# Reshaping a nanobody against a DUF5615 protein

The target, a DUF5615 domain-containing protein from Thermaceae: MKLLLDENLEAAILRGLLRLSPGLDVVRVVDVGLAGAPDQAVLAWAAEQGRVVVSRDRATMSLEAARRIESGEPMPGLLLIRRRASVGEVLRALELILACAQEGELEGVIEYIPF

The starting nanobody: QVQLVETGGGLVQPGGSLRLSCTASGFTFRRHRMYWVRQAPGKGLEWLSGINFLGIPASYARSVKGRFTISRDNAKNTLYLQMNSLQPDDTAVYFCVKDNRYSPGDDPPDYWGQGTQVTVSS

Backbone model:
């Protein structure tokens, strides 16, 4: 599974992910030239790369992801962090997903974390 | 053509167990959150639990926590509710419910099965 971390996620999330899964293919929006990019561009780039997006942007990101699914455009997955989730709760949920989800299983999935 | 067909209801003695099944068709089952909801005679709807695409349950209604288990088999397009230690207050019509879209919000589910009757009586 390949991840794209949206802008404004806590640095501890990235560090925790790499500690739990050192070989994890994860990049941040800010590191791939998409800082400040509209949600459409972030999701389009994630789709081209086969990356599941992790974001706190519950409104506009989710609407664009839904639009892609309804139009038949690729959407490898969108994981939305609940408003009051701690870093620890997010990491436990991501660990579960990384351990349990098979390749491509998040295609067309929009889901809140923690569960 | 979304279809949700519940089976496995019936008459059971107090303390008994039942397993409800809900067979789904007409949509990509594995991508959707699913729910069990019940309605006892003369009462409102009670949301028992939901389950996400990975088969991880949401919090259970307090009335059933520890006795009921929601699960799914995505290969069979089937949602399950295992009901143990049944009590007369569990008598209700049990509905299988599908998420209404891919939205992450709290939008109401858009499709309900016909329901299956569970009666717990001596």
């Amino acid at each position: 599974m390949k991840l794209l971390l949206d802008e404004n996620l806590e640095a501890a999330i990235l560090r925790g992910l790499l500690r739990l899964s050192p070989g994890l293919d994860v990049v941040r929006v800010v590191d791939v030239g998409l800082a400040g990019a509209p949600d459409q561009a972030v999701l389009a780039w994630a789709a081209e790369q086969g990356r599941v997006v992790v974001s706190r942007d519950r409104a506009t990101m989710s609407l664009e992801a839904a639009r892609r699914i309804e139009s038949g455009e690729p959407m490898p997955g969108l994981l939305l962090i609940r408003r009051r989730a701690s870093v620890g709760e997010v990491l436990r949920a991501l660990e579960l997903i990384l351990a349990c989800a098979q390749e491509g299983e998040l295609e067309g999935v929009i889901e809140y974390i923690p569960f | 053509q979304v279809q949700l067909v519940e089976t496995g209801g019936g008459l059971v003695q107090p303390g008994g167990s039942l397993r409800l099944s809900c067979t789904a068709s007409g949509f990509t089952f594995r991508r959707h959150r699913m729910y069990w909801v019940r309605q006892a005679p003369g009462k409102g709807l009670e949301w028992l639990s939901g389950i996400n695409f990975l088969g991880i349950p949401a919090s259970y209604a307090r009335s059933v926590k520890g006795r009921f288990t929601i699960s799914r088999d995505n290969a069979k397009n089937t949602l399950y509710l295992q009901m143990n230690s049944l009590q007369p207050d569990d008598t209700a019509v049990y509905f299988c419910v599908k998420d209404n879209r891919y939205s992450p919000g709290d939008d109401p589910p858009d499709y309900w099965g016909q329901g299956t009757q569970v009666t717990v009586s001596s």

All structures and binding outcomes here were computed rather than measured. Numbering runs sequentially along each chain, without an antibody convention.

The site centred on the target's V109–Y112 strand and the E105–G108 loop before it. The binder's CDR1 met that loop, while CDR2 covered a hydrophobic patch including target L96, I97, C100 and F115. CDR3 lay between the strand and the helix bearing target S62, L63, A66 and I69. Each step altered the best design so far, called the parent sequence.

## Step 1: R33→S and N52→P

Binder R33 formed a salt bridge with target E111 and hydrogen-bonded to the I110 backbone, while binder N52 rested against target F115. Engineered into the parent sequence, the swaps loosened predicted binding and were dropped. No reliable pose emerged. Losing arginine's polar contacts was a plausible cause, though neither swap was tested alone.

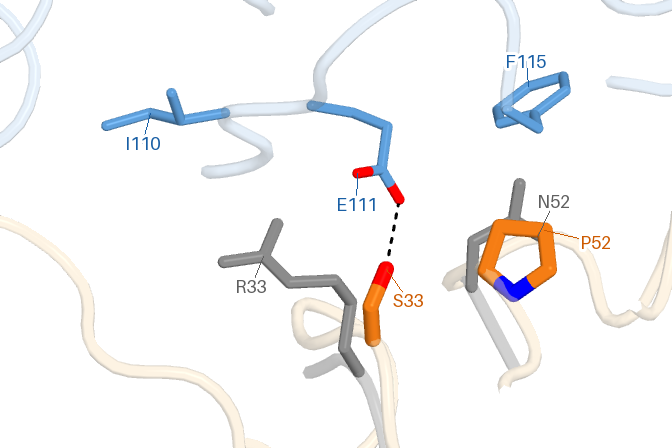
R33→S and N52→P near target I110, E111 and F115, with old side chains gray, new ones orange and target residues blue. The close-ups each come from a single predicted structure, whose polar contacts are dashed; the discussion ignores those that don't recur across predictions.

## Step 2: F53→W

Binder F53 nestled among target L106, V109 and E111. In the F53→W variant, the modelled hold was weaker, so phenylalanine stayed. The complex could not be placed with confidence; the larger indole may have been too bulky for this niche.

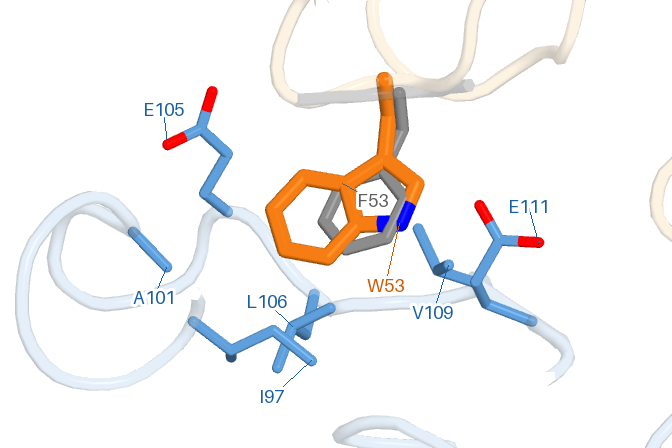
F53→W near target L106, V109 and E111.

## Step 3: R31→Q, F53→K, I56→F and Y102→L

Binder R31 hydrogen-bonded to the target's E107 backbone, and F53 occupied its niche. Binder I56 touched target L96 and F115, and binder Y102 touched target I69 and I110. The predicted outcome for engagement was a loss, and the set was discarded. No dependable pose showed why. Burying a lysine charge could have been costly, but any of the swaps might have contributed.

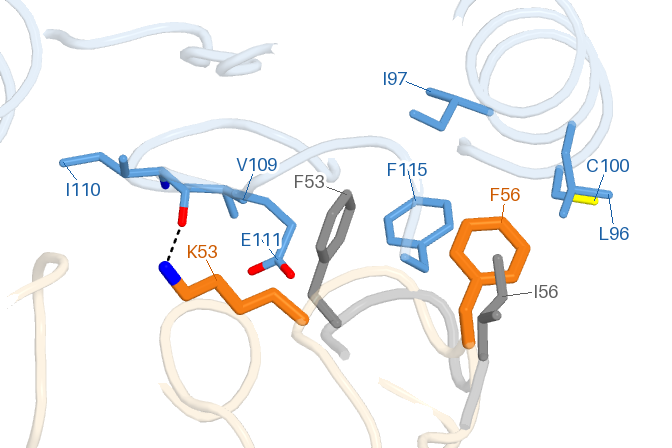
F53→K and I56→F near target L96, V109, E111 and F115.

## Step 4: N52→P and D99→N

Binder N52 lay against target F115, whereas D99 in CDR3 had no lasting partner. Checked in silico, the pair looked like an upgrade and entered the parent sequence.

Binder P52 kept the F115 contact, which F53 and P57 joined and I56 left. N99 made no steady contact. Binder R33 lost its backbone hydrogen bond and approached the like-charged target R82. Proline may have stiffened CDR2 around F115, although D99→N could also have helped. Its acceptance here cast suspicion on R33→S in step 1.

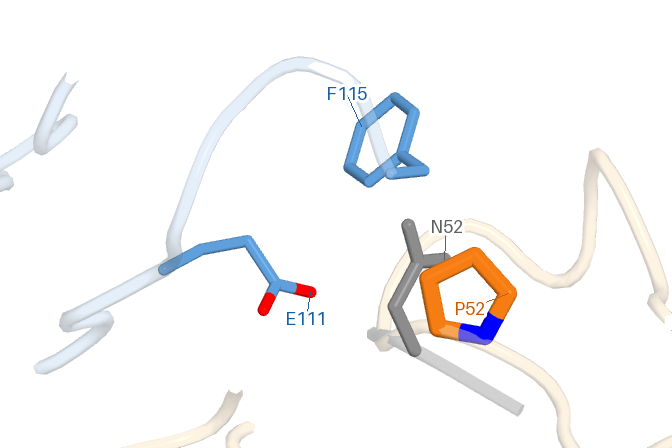
N52→P near target E111 and F115.

## Step 5: T28→I, R101→P, Y102→L and S103→L

Binder Y102 now leaned on target A66 and E70, while T28 in CDR1 and R101 and S103 in CDR3 lacked stable contacts. Introducing these swaps gave much tighter predicted binding, and all were carried forward.

Binder P101 settled against target I110 and Y112, forming a backbone hydrogen bond to the latter. L102 met target S62 and A66, while I28 and L103 found no steady partner. Elsewhere, binder P57 reached target L96 and binder D106 paired with target R58, though binder D107 approached the like-charged E111. A more rigid CDR3 probably fitted strand and helix better, but this step could not apportion credit.

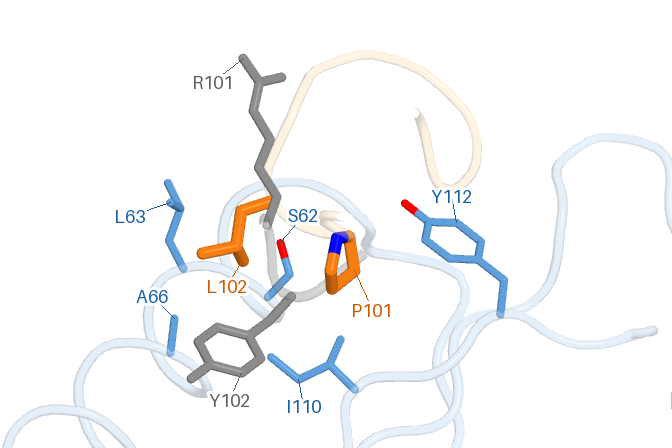
Y102→L and R101→P near target S62, A66, I110 and Y112, with the old binder laid onto the new pose.

## Step 6: P52→R and L54→N

Binder P52 touched target F115, and binder L54 covered target I97, C100 and A101. Built into the parent sequence, the swaps sharply loosened predicted binding and were rejected. No convincing pose remained. Both put polar groups against a hydrophobic surface, which probably could not repay the cost of stripping away their water.

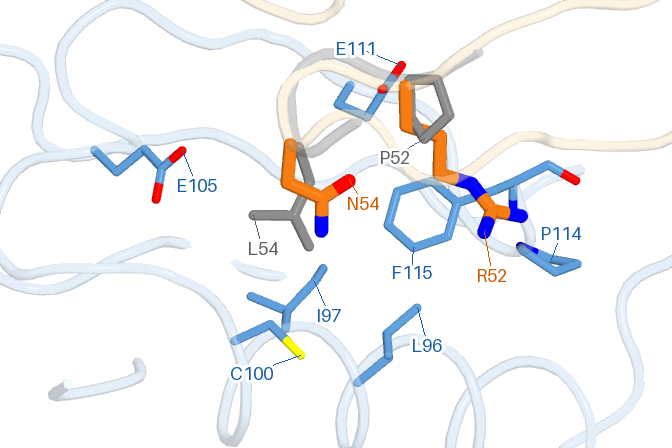
L54→N and P52→R near target I97, C100 and F115, with the variant laid onto the earlier design's pose.

## Step 7: R30→K, P57→M, P101→G and D106→G

Binder R30 grazed target E105 and E107, and P57 covered target L96 and F115. Binder P101 gripped the strand, while D106 formed a salt bridge with target R58. In this variant, the computed hold was far weaker, and the parent sequence stood. The pose was uncertain, but removing two prolines and adding two glycines may have left the loops too flexible.

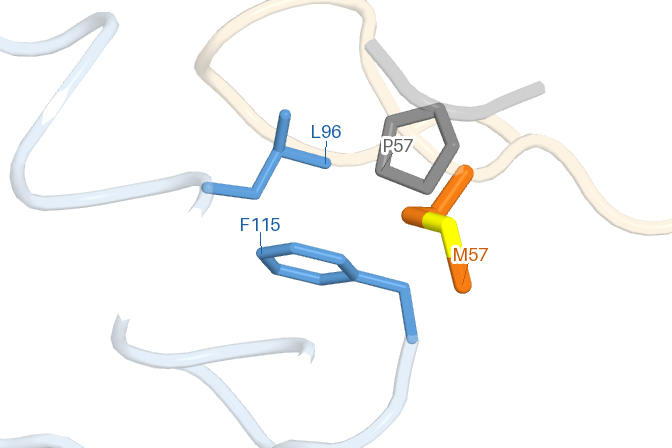
P57→M near target L96 and F115.

## Step 8: R31→Y

Binder R31 lay along target G108 and V109 and hydrogen-bonded to the E107 backbone. The predicted outcome of R31→Y was a large loss, so arginine remained. No trustworthy pose was found. A rigid aromatic ring presumably could not reproduce arginine's flexible reach and hydrogen-bond geometry.

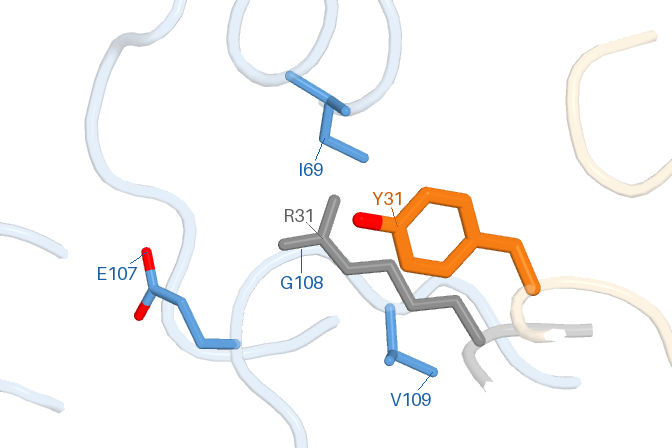
R31→Y near target E107, G108 and V109.

## Step 9: L102→K

Binder L102 sat against S62 and A66 on the target helix. In silico, L102→K looked like a major downgrade and was set aside.

Lysine touched target L63 and A66 and gained a salt bridge with E70. However, binder P101 lost its packing and hydrogen bond with target Y112, and binder D106 parted from target R58. The new charge pair apparently came at the expense of the loop's overall fit.

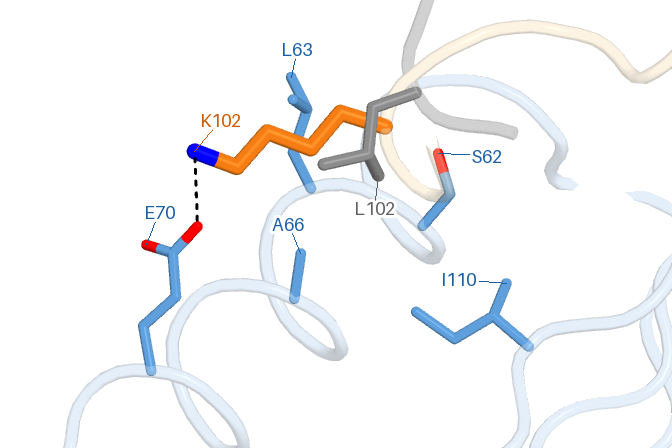
L102→K near target S62, L63, A66 and E70.

## Step 10: F53→P

Besides filling its niche, binder F53 made a backbone hydrogen bond to target E111. Introducing proline gave far looser predicted binding, and the swap was abandoned. There was no reliable pose to inspect, but proline lacks both an aromatic ring and a backbone NH, so packing and hydrogen bonding could both have suffered.

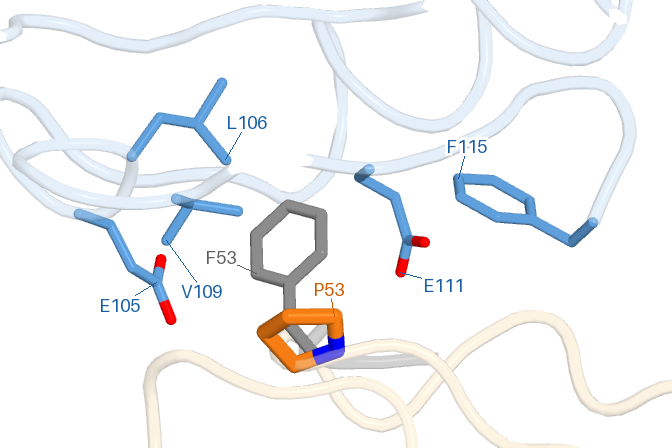
F53→P near target L106, V109, E111 and F115.

## Step 11: P109→M

Binder P109 in CDR3 had no persistent target contact. Engineered into the parent sequence, P109→M tightened predicted binding and was kept.

Methionine also lacked a steady partner, but binder L102 gained contact with target L63. Binder D107 left target Y112 and the like-charged E111, while D106 lost its salt bridge. The benefit was probably indirect, with the loop relaxing into a better fit with less repulsion.

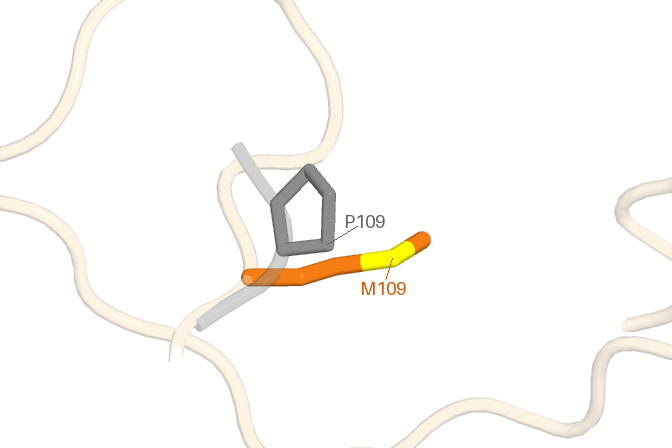
P109→M, with no target residue close enough to draw.

## Step 12: L103→S

Binder L103 only brushed target Y112. With the original serine restored, the modelled hold was weaker, so leucine stayed. Serine brushed Y112 too, leaving the difference unexplained by contacts. Leucine may have supported the loop's shape.

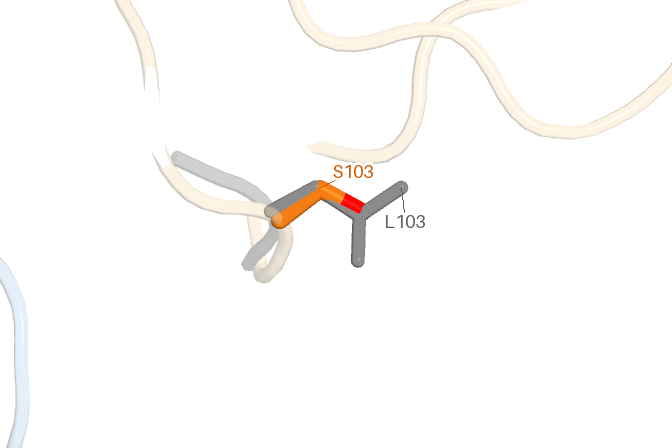
L103→S, with no target residue near enough to show.

## Step 13: L103→S and D106→E

Binder L103 skimmed target Y112, and binder D106 now made a backbone hydrogen bond to target R82. The computed outcome for engagement was a loss, and neither swap was kept.

E106 retained that bond and added salt bridges with target R58 and R82, packing against R82 and Y112, and a hydrogen bond to the R83 backbone. S103 had no steady contact. The added interactions apparently did not offset the cost of L103→S.

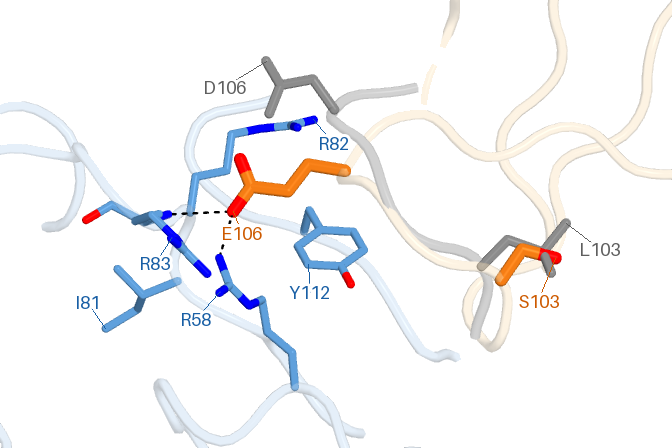
D106→E and L103→S, with target R58, R82, R83 and Y112.

## Step 14: P108→G

Binder P108 made only glancing contact with target Y112. Checked computationally, P108→G looked like a downgrade, and proline was retained.

Glycine had no stable partner. Binder P104 gained contact with Y112, but binder P101 and D106 lost their backbone hydrogen bonds to the target. P108 may therefore have braced CDR3.

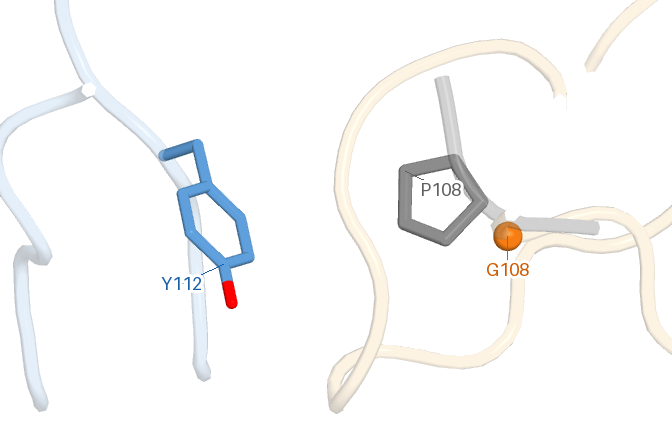
P108→G near target Y112.

## Step 15: D106→E and P108→G

Binder D106 hydrogen-bonded to target R82, while P108 grazed target Y112. Introducing both swaps gave looser predicted binding, leaving the parent sequence unchanged.

Neither new residue kept a steady contact, and the backbone hydrogen bond to Y112 passed from binder P101 to L102. The glutamate salt bridges of step 13 did not recur, suggesting that they depended on loop shape.

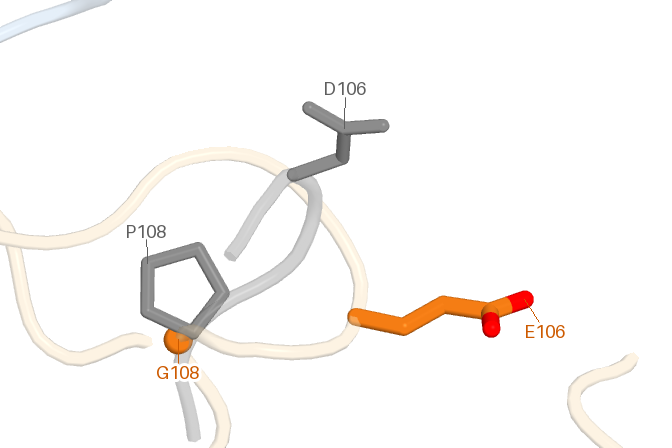
D106→E and P108→G, with the old binder laid onto the new pose and no target residue close enough to draw.

## Step 16: L102→Y

Binder L102 fitted against target S62, L63 and A66. Returned to the parent sequence, the original tyrosine greatly loosened predicted binding and was rejected.

It touched target A66 and I110, while binder P101 and D106 lost their backbone hydrogen bonds and binder L54 left target C100. Together with step 9, this suggested that compact, nonpolar leucine seated CDR3 better than a longer charged or bulkier aromatic side chain.

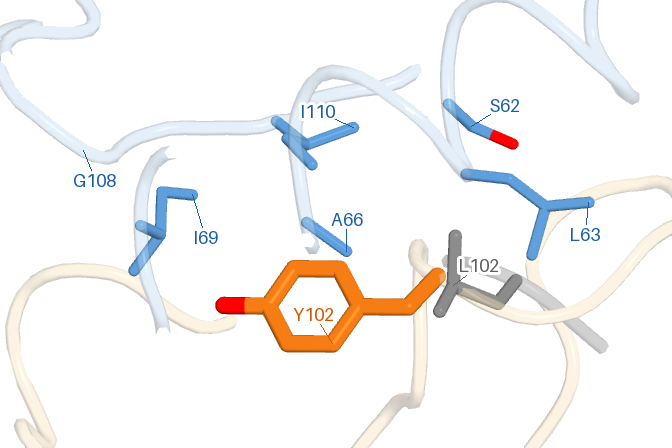
L102→Y near target S62, L63, A66 and I110.

## The resulting design

The best design came from step 11 and carried T28→I, N52→P, D99→N, R101→P, Y102→L, S103→L and P109→M. Its predicted binding was far better than that of the starting nanobody.

Its sequence: QVQLVETGGGLVQPGGSLRLSCTASGFIFRRHRMYWVRQAPGKGLEWLSGIPFLGIPASYARSVKGRFTISRDNAKNTLYLQMNSLQPDDTAVYFCVKNNPLLPGDDPMDYWGQGTQVTVSS

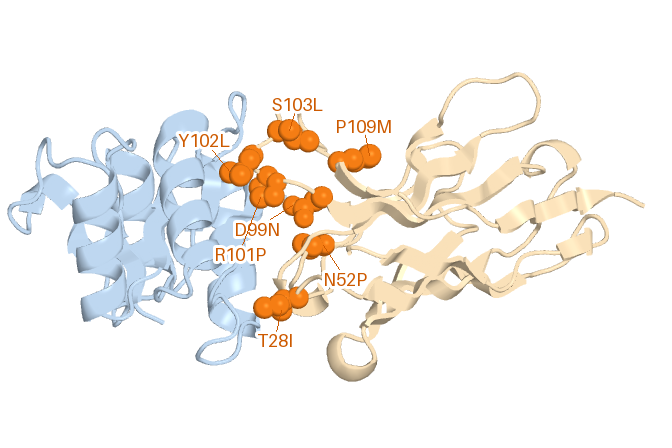
The final complex, with the target pale blue, the binder pale orange and side chains that differ from the start as orange spheres.

## What the target wanted from a binder

In CDR1, the predictions favored arginine at binder position 31, reaching the target's loop backbone, and less certainly at 33. In CDR2, they favored phenylalanine at 53 over tryptophan or proline, with nonpolar P52, L54, I56 and P57 covering the hydrophobic patch.

In CDR3, they favored P101 against the target strand and leucine at 102 against the helix. Binder L103, P108 and M109 mattered despite little direct contact, probably by shaping the loop. The changes to avoid, by these predictions, were polar groups on the hydrophobic patch, glycine in place of CDR3 prolines, and new contacts bought at the cost of the backbone hydrogen bond between binder P101 and target Y112.